Client: What is the target, and where is the site?

Consultant: It is translationally-controlled tumor protein. The site spans exposed strands and neighboring loops and helices. Every structure and outcome here is a model's prediction, not a laboratory measurement.

Client: The target sequence is: MIIYRDIISRDELFSDIYKIREIANGLCLEVEGKMVSRTEGSIDDSLIGGNASAEGPEGEGTESTVVTGVDIVMNHHLQETSFTKEAYKKYIKDYMKSLKGKLEEQKPDRVKPFMTGAAEQIKHILANFNNYQFFIGENMNPDGMVALLDYREDGVTPYMIFFKDGLEMEKC

The starting binder, our first reference, is: GEYFFPGRIYIDFNNLRVIIEKYSPEELRRRARERRRRGIGRVPPYVLRVYRRTRRGDELLWEFHLRSLRRAERVIEYLRRRQ

Here is the predicted structure of the unmutated complex.
Amino acid sequence: MIIYRDIISRDELFSDIYKIREIANGLCLEVEGKMVSRTEGSIDDSLIGGNASAEGPEGEGTESTVVTGVDIVMNHHLQETSFTKEAYKKYIKDYMKSLKGKLEEQKPDRVKPFMTGAAEQIKHILANFNNYQFFIGENMNPDGMVALLDYREDGVTPYMIFFKDGLEMEKC
Amino acid sequence: GEYFFPGRIYIDFNNLRVIIEKYSPEELRRRARERRRRGIGRVPPYVLRVYRRTRRGDELLWEFHLRSLRRAERVIEYLRRRQ
Repeated sequence: MIIYRDIISRDELFSDIYKIREIANGLCLEVEGKMVSRTEGSIDDSLIGGNASAEGPEGEGTESTVVTGVDIVMNHHLQETSFTKEAYKKYIKDYMKSLKGKLEEQKPDRVKPFMTGAAEQIKHILANFNNYQFFIGENMNPDGMVALLDYREDGVTPYMIFFKDGLEMEKC
Repeated sequence: GEYFFPGRIYIDFNNLRVIIEKYSPEELRRRARERRRRGIGRVPPYVLRVYRRTRRGDELLWEFHLRSLRRAERVIEYLRRRQ
């Protein structure tokens, strides 16, 4: 199994169990998830990414809650964040600068394609800003990658967008 | 310094101000209705906002949606370590 880890926060963001494809000329990975439901007697930290329903079966001494959410978010304990457009501009500018610095040290031939692709992708994100929900790794390191969540045209199939140059693959 | 108002926690350090609030029950119900198509699950009841204090006023940098105050401590520790 391959785990995709944030090179800055070291948080696990997703794995190879999902359908993954490159987008934006290799700048980003699009990771397709699915909506999952889980029955839980009480909601703990591992279930943050699900929708809750009070419509569980009644049992003696137990109350059940159905939590529905995006599998990627629930499996990897991704944490919800949000931004104004202005706050996101500040965040992404600093984040891209951090990635550029790492590429200059480790993969200098990636720097120019990365900077060109990043500018295009940021324009796209800002043009569609209200369509996205935002998630960060489990430890909520503000220097780390913020991934985007959106849905296919069917309104029910989730996918997430990650910056490929901010990821390290780890074989398990 | 840290101080409290009802429903809010204020923490200042360096050039940052952190404000932690618990959503009112009315606000939680409204947000829960809005999340039906987002697939995120239960609405986290706390929001932690990070501001940079500047001469022109406070600039919002982050909003974290938290299920517990214990999780807020983790974010605050990251921010303190940046000194």

Binder strand residue L66 packs on target M140. Is L to A at position 66 an upgrade or a downgrade?

Consultant: A predicted downgrade. Alanine hardly reaches M140 and the pose shifts, suggesting the methionine needs a larger nonpolar partner.

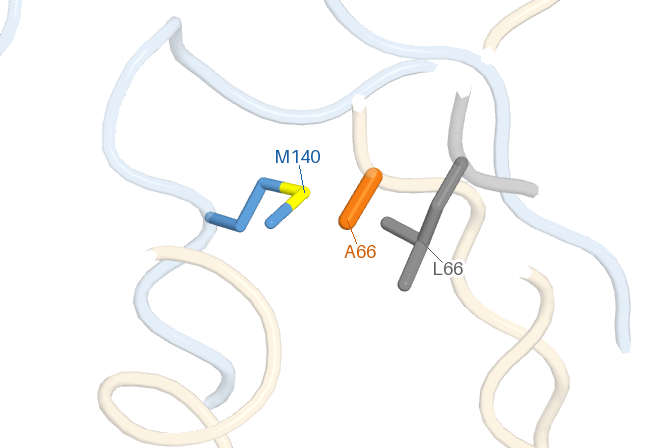
L to A at position 66 near target M140, with the old side chain gray, the new orange and target residues blue. The close-ups each come from a single predicted structure, whose polar contacts are dashed; the description keeps to bonds found in a majority of the models.

Client: Binder loop residue R42 touches target A52 and hydrogen-bonds to target T65. Gain, loss or no change from R to E at position 42?

Consultant: No predicted change. Glutamate only grazes target V67, so the arginine's contacts seem dispensable.

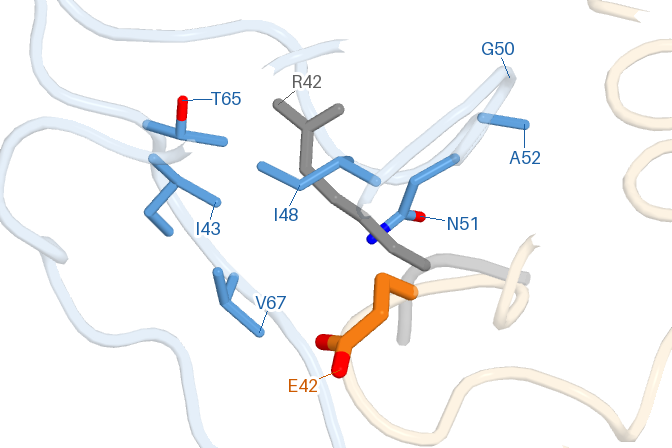
R to E at position 42, near target A52, T65 and V67.

Client: Binder loop residue G39 brushes target M35, T68, G69 and Y151. Is G to P at position 39 bad news?

Consultant: No, the prediction is good news, and this becomes the reference. The pose shifts and proline packs on target M35 and T68. Its ring may also stiffen the loop usefully.

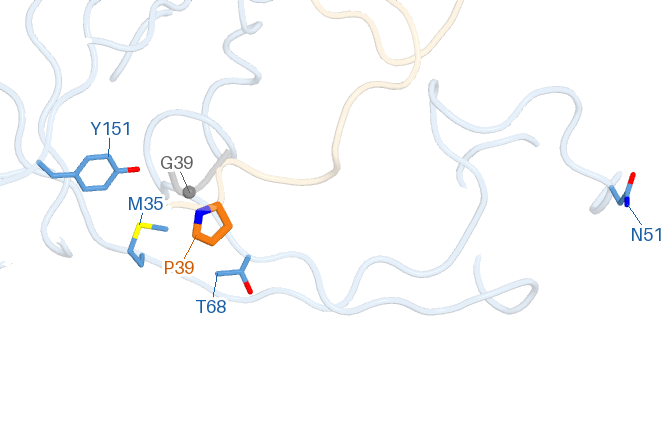
G to P at position 39, near target M35, T68 and Y151.

Client: Binder G41 makes a backbone hydrogen bond with target T68. Would G to N at position 41 improve the binder?

Consultant: Probably not; it looks worse in the model. Asparagine keeps that bond and adds contacts with target V67 and T68, but the pose shifts and binder P39 loses its packing. A side chain here may disturb the loop.

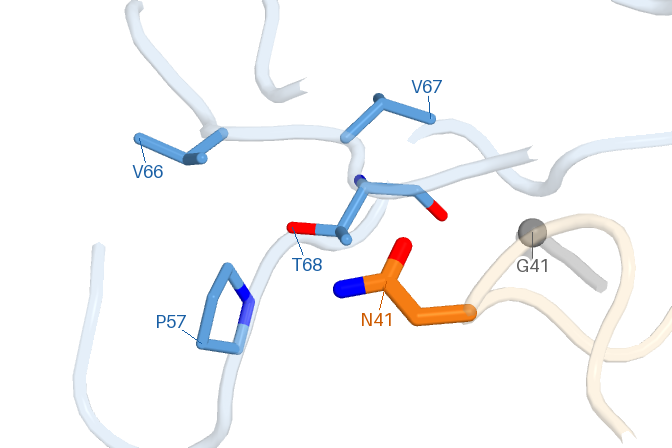
G to N at position 41 near target V67 and T68, with the old binder laid onto the new pose.

Client: Binder helix residue R74 packs on and hydrogen-bonds to target N139. Is R to L at position 74 an upgrade or a downgrade?

Consultant: A large predicted downgrade. Leucine rests on target M140 instead, which apparently cannot replace the polar contact.

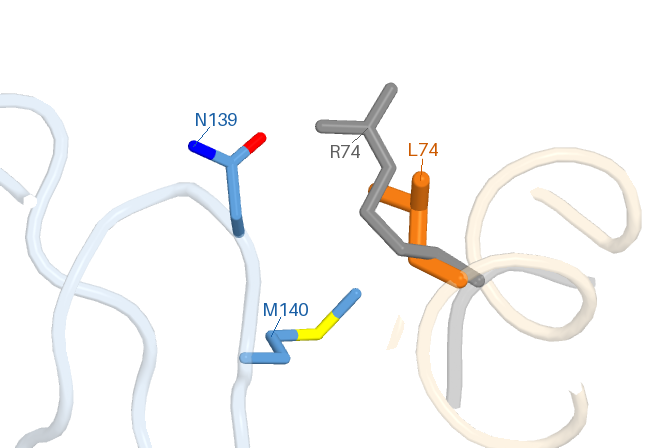
R to L at position 74, near target N139 and M140.

Client: Binder strand residue F64 packs on target I136 and M140, and binder loop residue R67 pairs with target D44. Gain, loss or no change from F to L at position 64 with R to E at position 67?

Consultant: A large predicted loss. The pose shifts, leucine touches target T81 and I136 but leaves M140, and glutamate loses the salt bridge. Either substitution could be responsible.

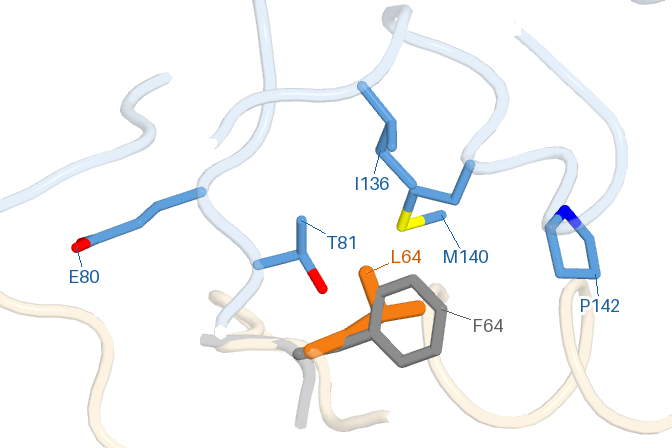
F to L at position 64, near target T81, I136 and M140.

Client: In the reference, binder R42 forms salt bridges with target E40 and D44, while binder helix residue R71 pairs with target D45 and touches M140. Are R to I at position 42 and R to V at position 71 together bad news?

Consultant: Neither good nor bad, by prediction. Isoleucine packs on target I43, L47 and V67, and valine stays on M140. Nonpolar packing may offset the lost salt bridges, or those may matter little.

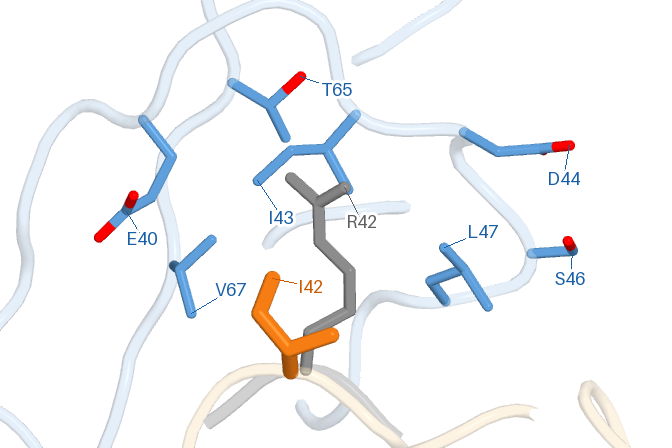
R to I at position 42, near target I43, L47 and V67.

Client: Binder P39 rests on target M35 and T68, and binder R71 contacts target D45 and M140. Would P to G at position 39 with R to A at position 71 improve the binder?

Consultant: Probably not; the prediction is far worse. Both small residues make only glancing contact. Losing proline is a plausible cause, though this design cannot separate the substitutions.

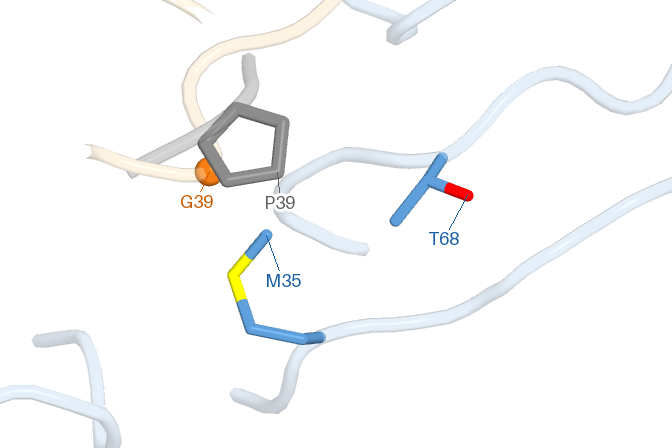
P to G at position 39, near target M35 and T68.

Client: Binder strand residue L61 skims target F83, A87 and K90. Is L to Q at position 61 an upgrade or a downgrade?

Consultant: A predicted upgrade, so it joins P39 in the reference. Glutamine skims the same residues, leaving the gain unexplained locally. Elsewhere, binder R38 gains a hydrogen bond to the backbone of target G155.

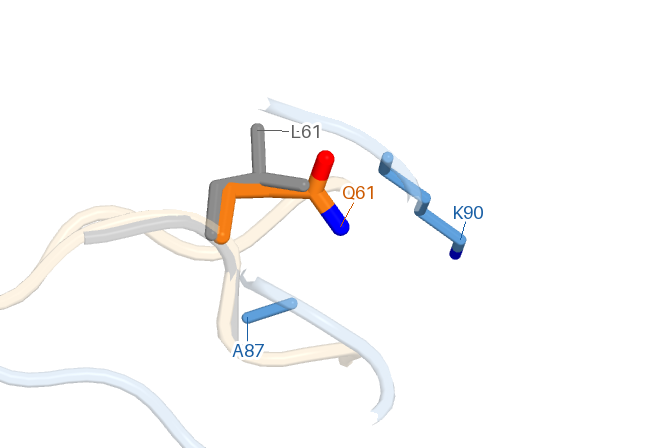
L to Q at position 61, near target A87 and K90.

Client: Binder F64 still packs on target I136 and M140. Gain, loss or no change from F to I at position 64?

Consultant: A large predicted loss. Isoleucine touches both, plus target T81, but the pose shifts and binder W62 leaves target Y91. Together with the leucine design, this suggests the flat aromatic ring fits better than a branched chain.

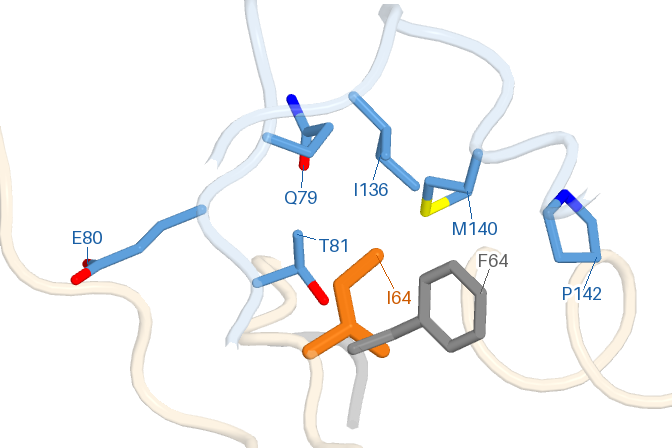
F to I at position 64, near target T81, I136 and M140.

Client: Binder helix residue R35 forms a salt bridge with target E80. Is R to Y at position 35 bad news?

Consultant: Yes, the prediction is bad news. Tyrosine hydrogen-bonds to E80, but a neutral partner probably suits that carboxylate less well.

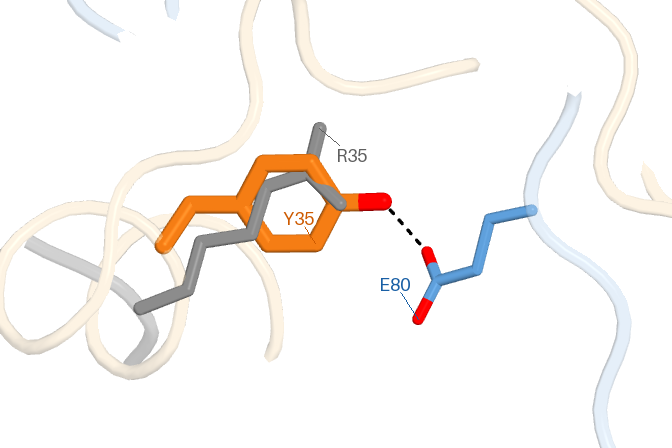
R to Y at position 35, near target E80.

Client: Binder strand residue W62 packs on target F83, Y91 and P142. Would W to Q at position 62 improve the binder?

Consultant: Probably not; the prediction looks unchanged. Glutamine keeps F83 and hydrogen-bonds to target T81, while binder L79 and R82 pick up target P142, perhaps compensating for the ring. The reference keeps tryptophan.

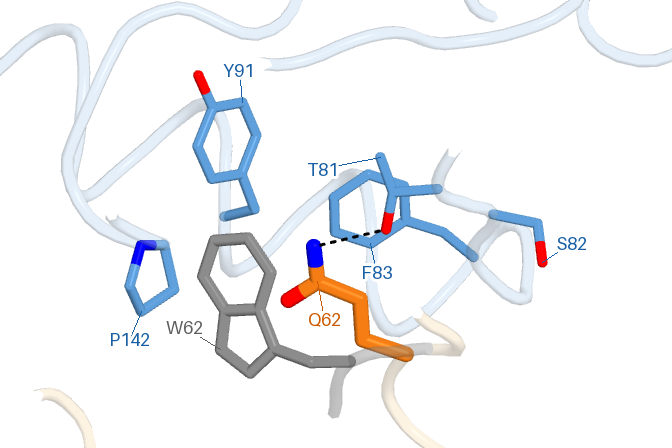
W to Q at position 62, near target T81, F83, Y91 and P142.

Client: Binder loop residue I40 packs on target E80 and F135; binder strand residue V47 has no lasting target contact. Is I to L at position 40 with V to L at position 47 an upgrade or a downgrade?

Consultant: A predicted upgrade, and both enter the reference. Binder L40 keeps F135, binder L47 stays clear of the target, and binder L79 gains target P142. The fit may improve indirectly, but neither substitution can be credited alone.

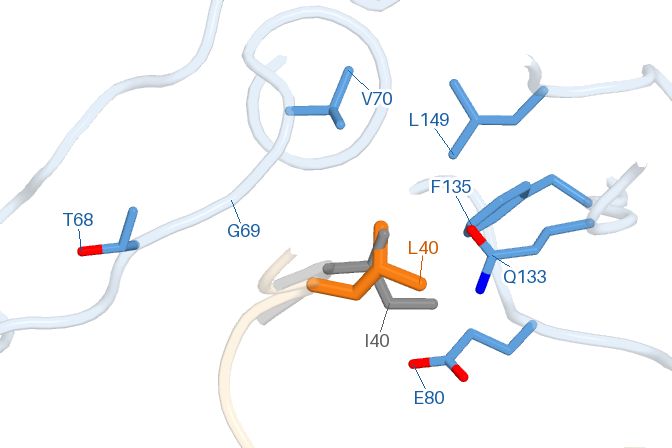
I to L at position 40, near target E80 and F135.

Client: Binder W62 now packs on target I136 and V146 as well as F83, Y91 and P142. Gain, loss or no change from W to Q at position 62 in this reference?

Consultant: A large predicted loss. Glutamine again contacts target T81 and F83, but the pose shifts and binder R38 loses target Y151 and G155. The ring seems harder to replace once it fills more of this hydrophobic patch.

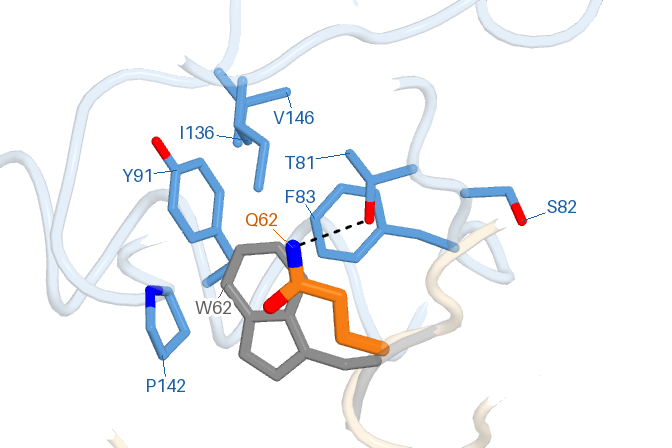
W to Q at position 62, near target F83, Y91, I136, P142 and V146.

Client: Binder P39 packs on target T68. Is P to F at position 39 bad news?

Consultant: Yes, very bad news in the prediction. Phenylalanine only brushes the surface, and binder G41 loses its backbone bond to T68. Proline's shape probably counts for more than bulk.

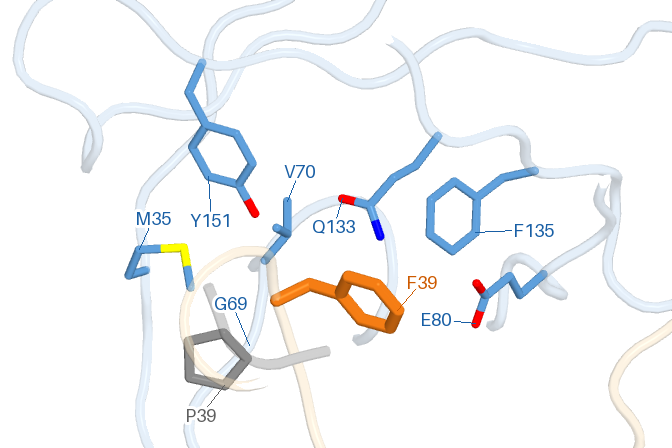
P to F at position 39, near target M35, V70 and Y151.

Client: Binder R71 touches target M140 and hydrogen-bonds to the backbone of target E138. Would R to A at position 71 improve the binder?

Consultant: Probably not; it looks unchanged in the model. Alanine still touches M140, and the hydrogen bond seems expendable. This points to proline removal in the earlier paired loss, although the reference differs.

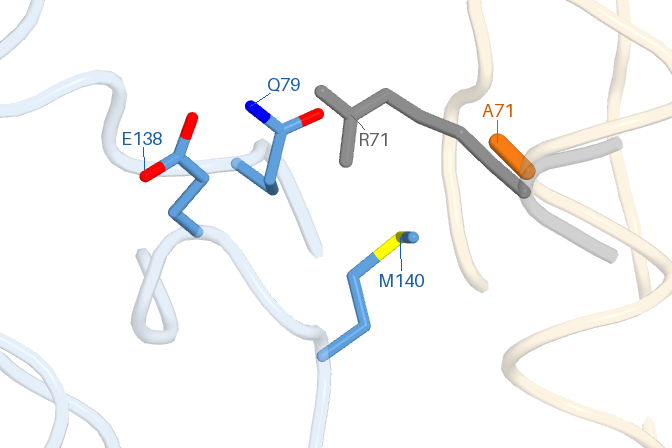
R to A at position 71, near target E138 and M140.

Client: Which design is best overall?

Consultant: The one carrying binder P39, L40, L47 and Q61. It is predicted to be far better than the start, with a confidently modelled interface.

Its sequence is: GEYFFPGRIYIDFNNLRVIIEKYSPEELRRRARERRRRPLGRVPPYLLRVYRRTRRGDELQWEFHLRSLRRAERVIEYLRRRQ

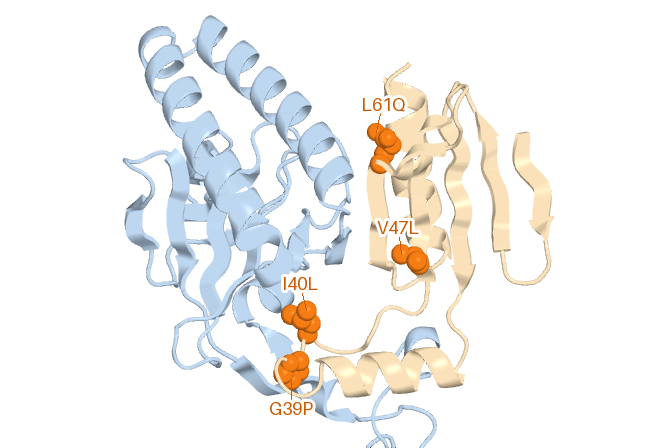
The final complex, with the target pale blue, the binder pale orange and side chains differing from the start as orange spheres.

Client: What does this target want from a binder?

Consultant: The predictions favor a binder strand whose E63 and H65 pair with the backbone of target S82 and E80. Around it, they favor tryptophan at binder position 62 on the hydrophobic patch, phenylalanine at 64 against target I136 and M140, and leucine at 66 on M140.

In the binder loop, they favor proline at 39 and glycine at 41 beside target T68, with leucine at 40 on target F135. Binder arginines at 35 and 74 suit target E80 and N139, respectively. Glutamine is favored at binder position 61, while 42 and 71 appear tolerant.

They argue against shrinking the hydrophobic anchors, replacing the loop's proline or glycine, and giving target E80 or N139 an uncharged partner in place of arginine.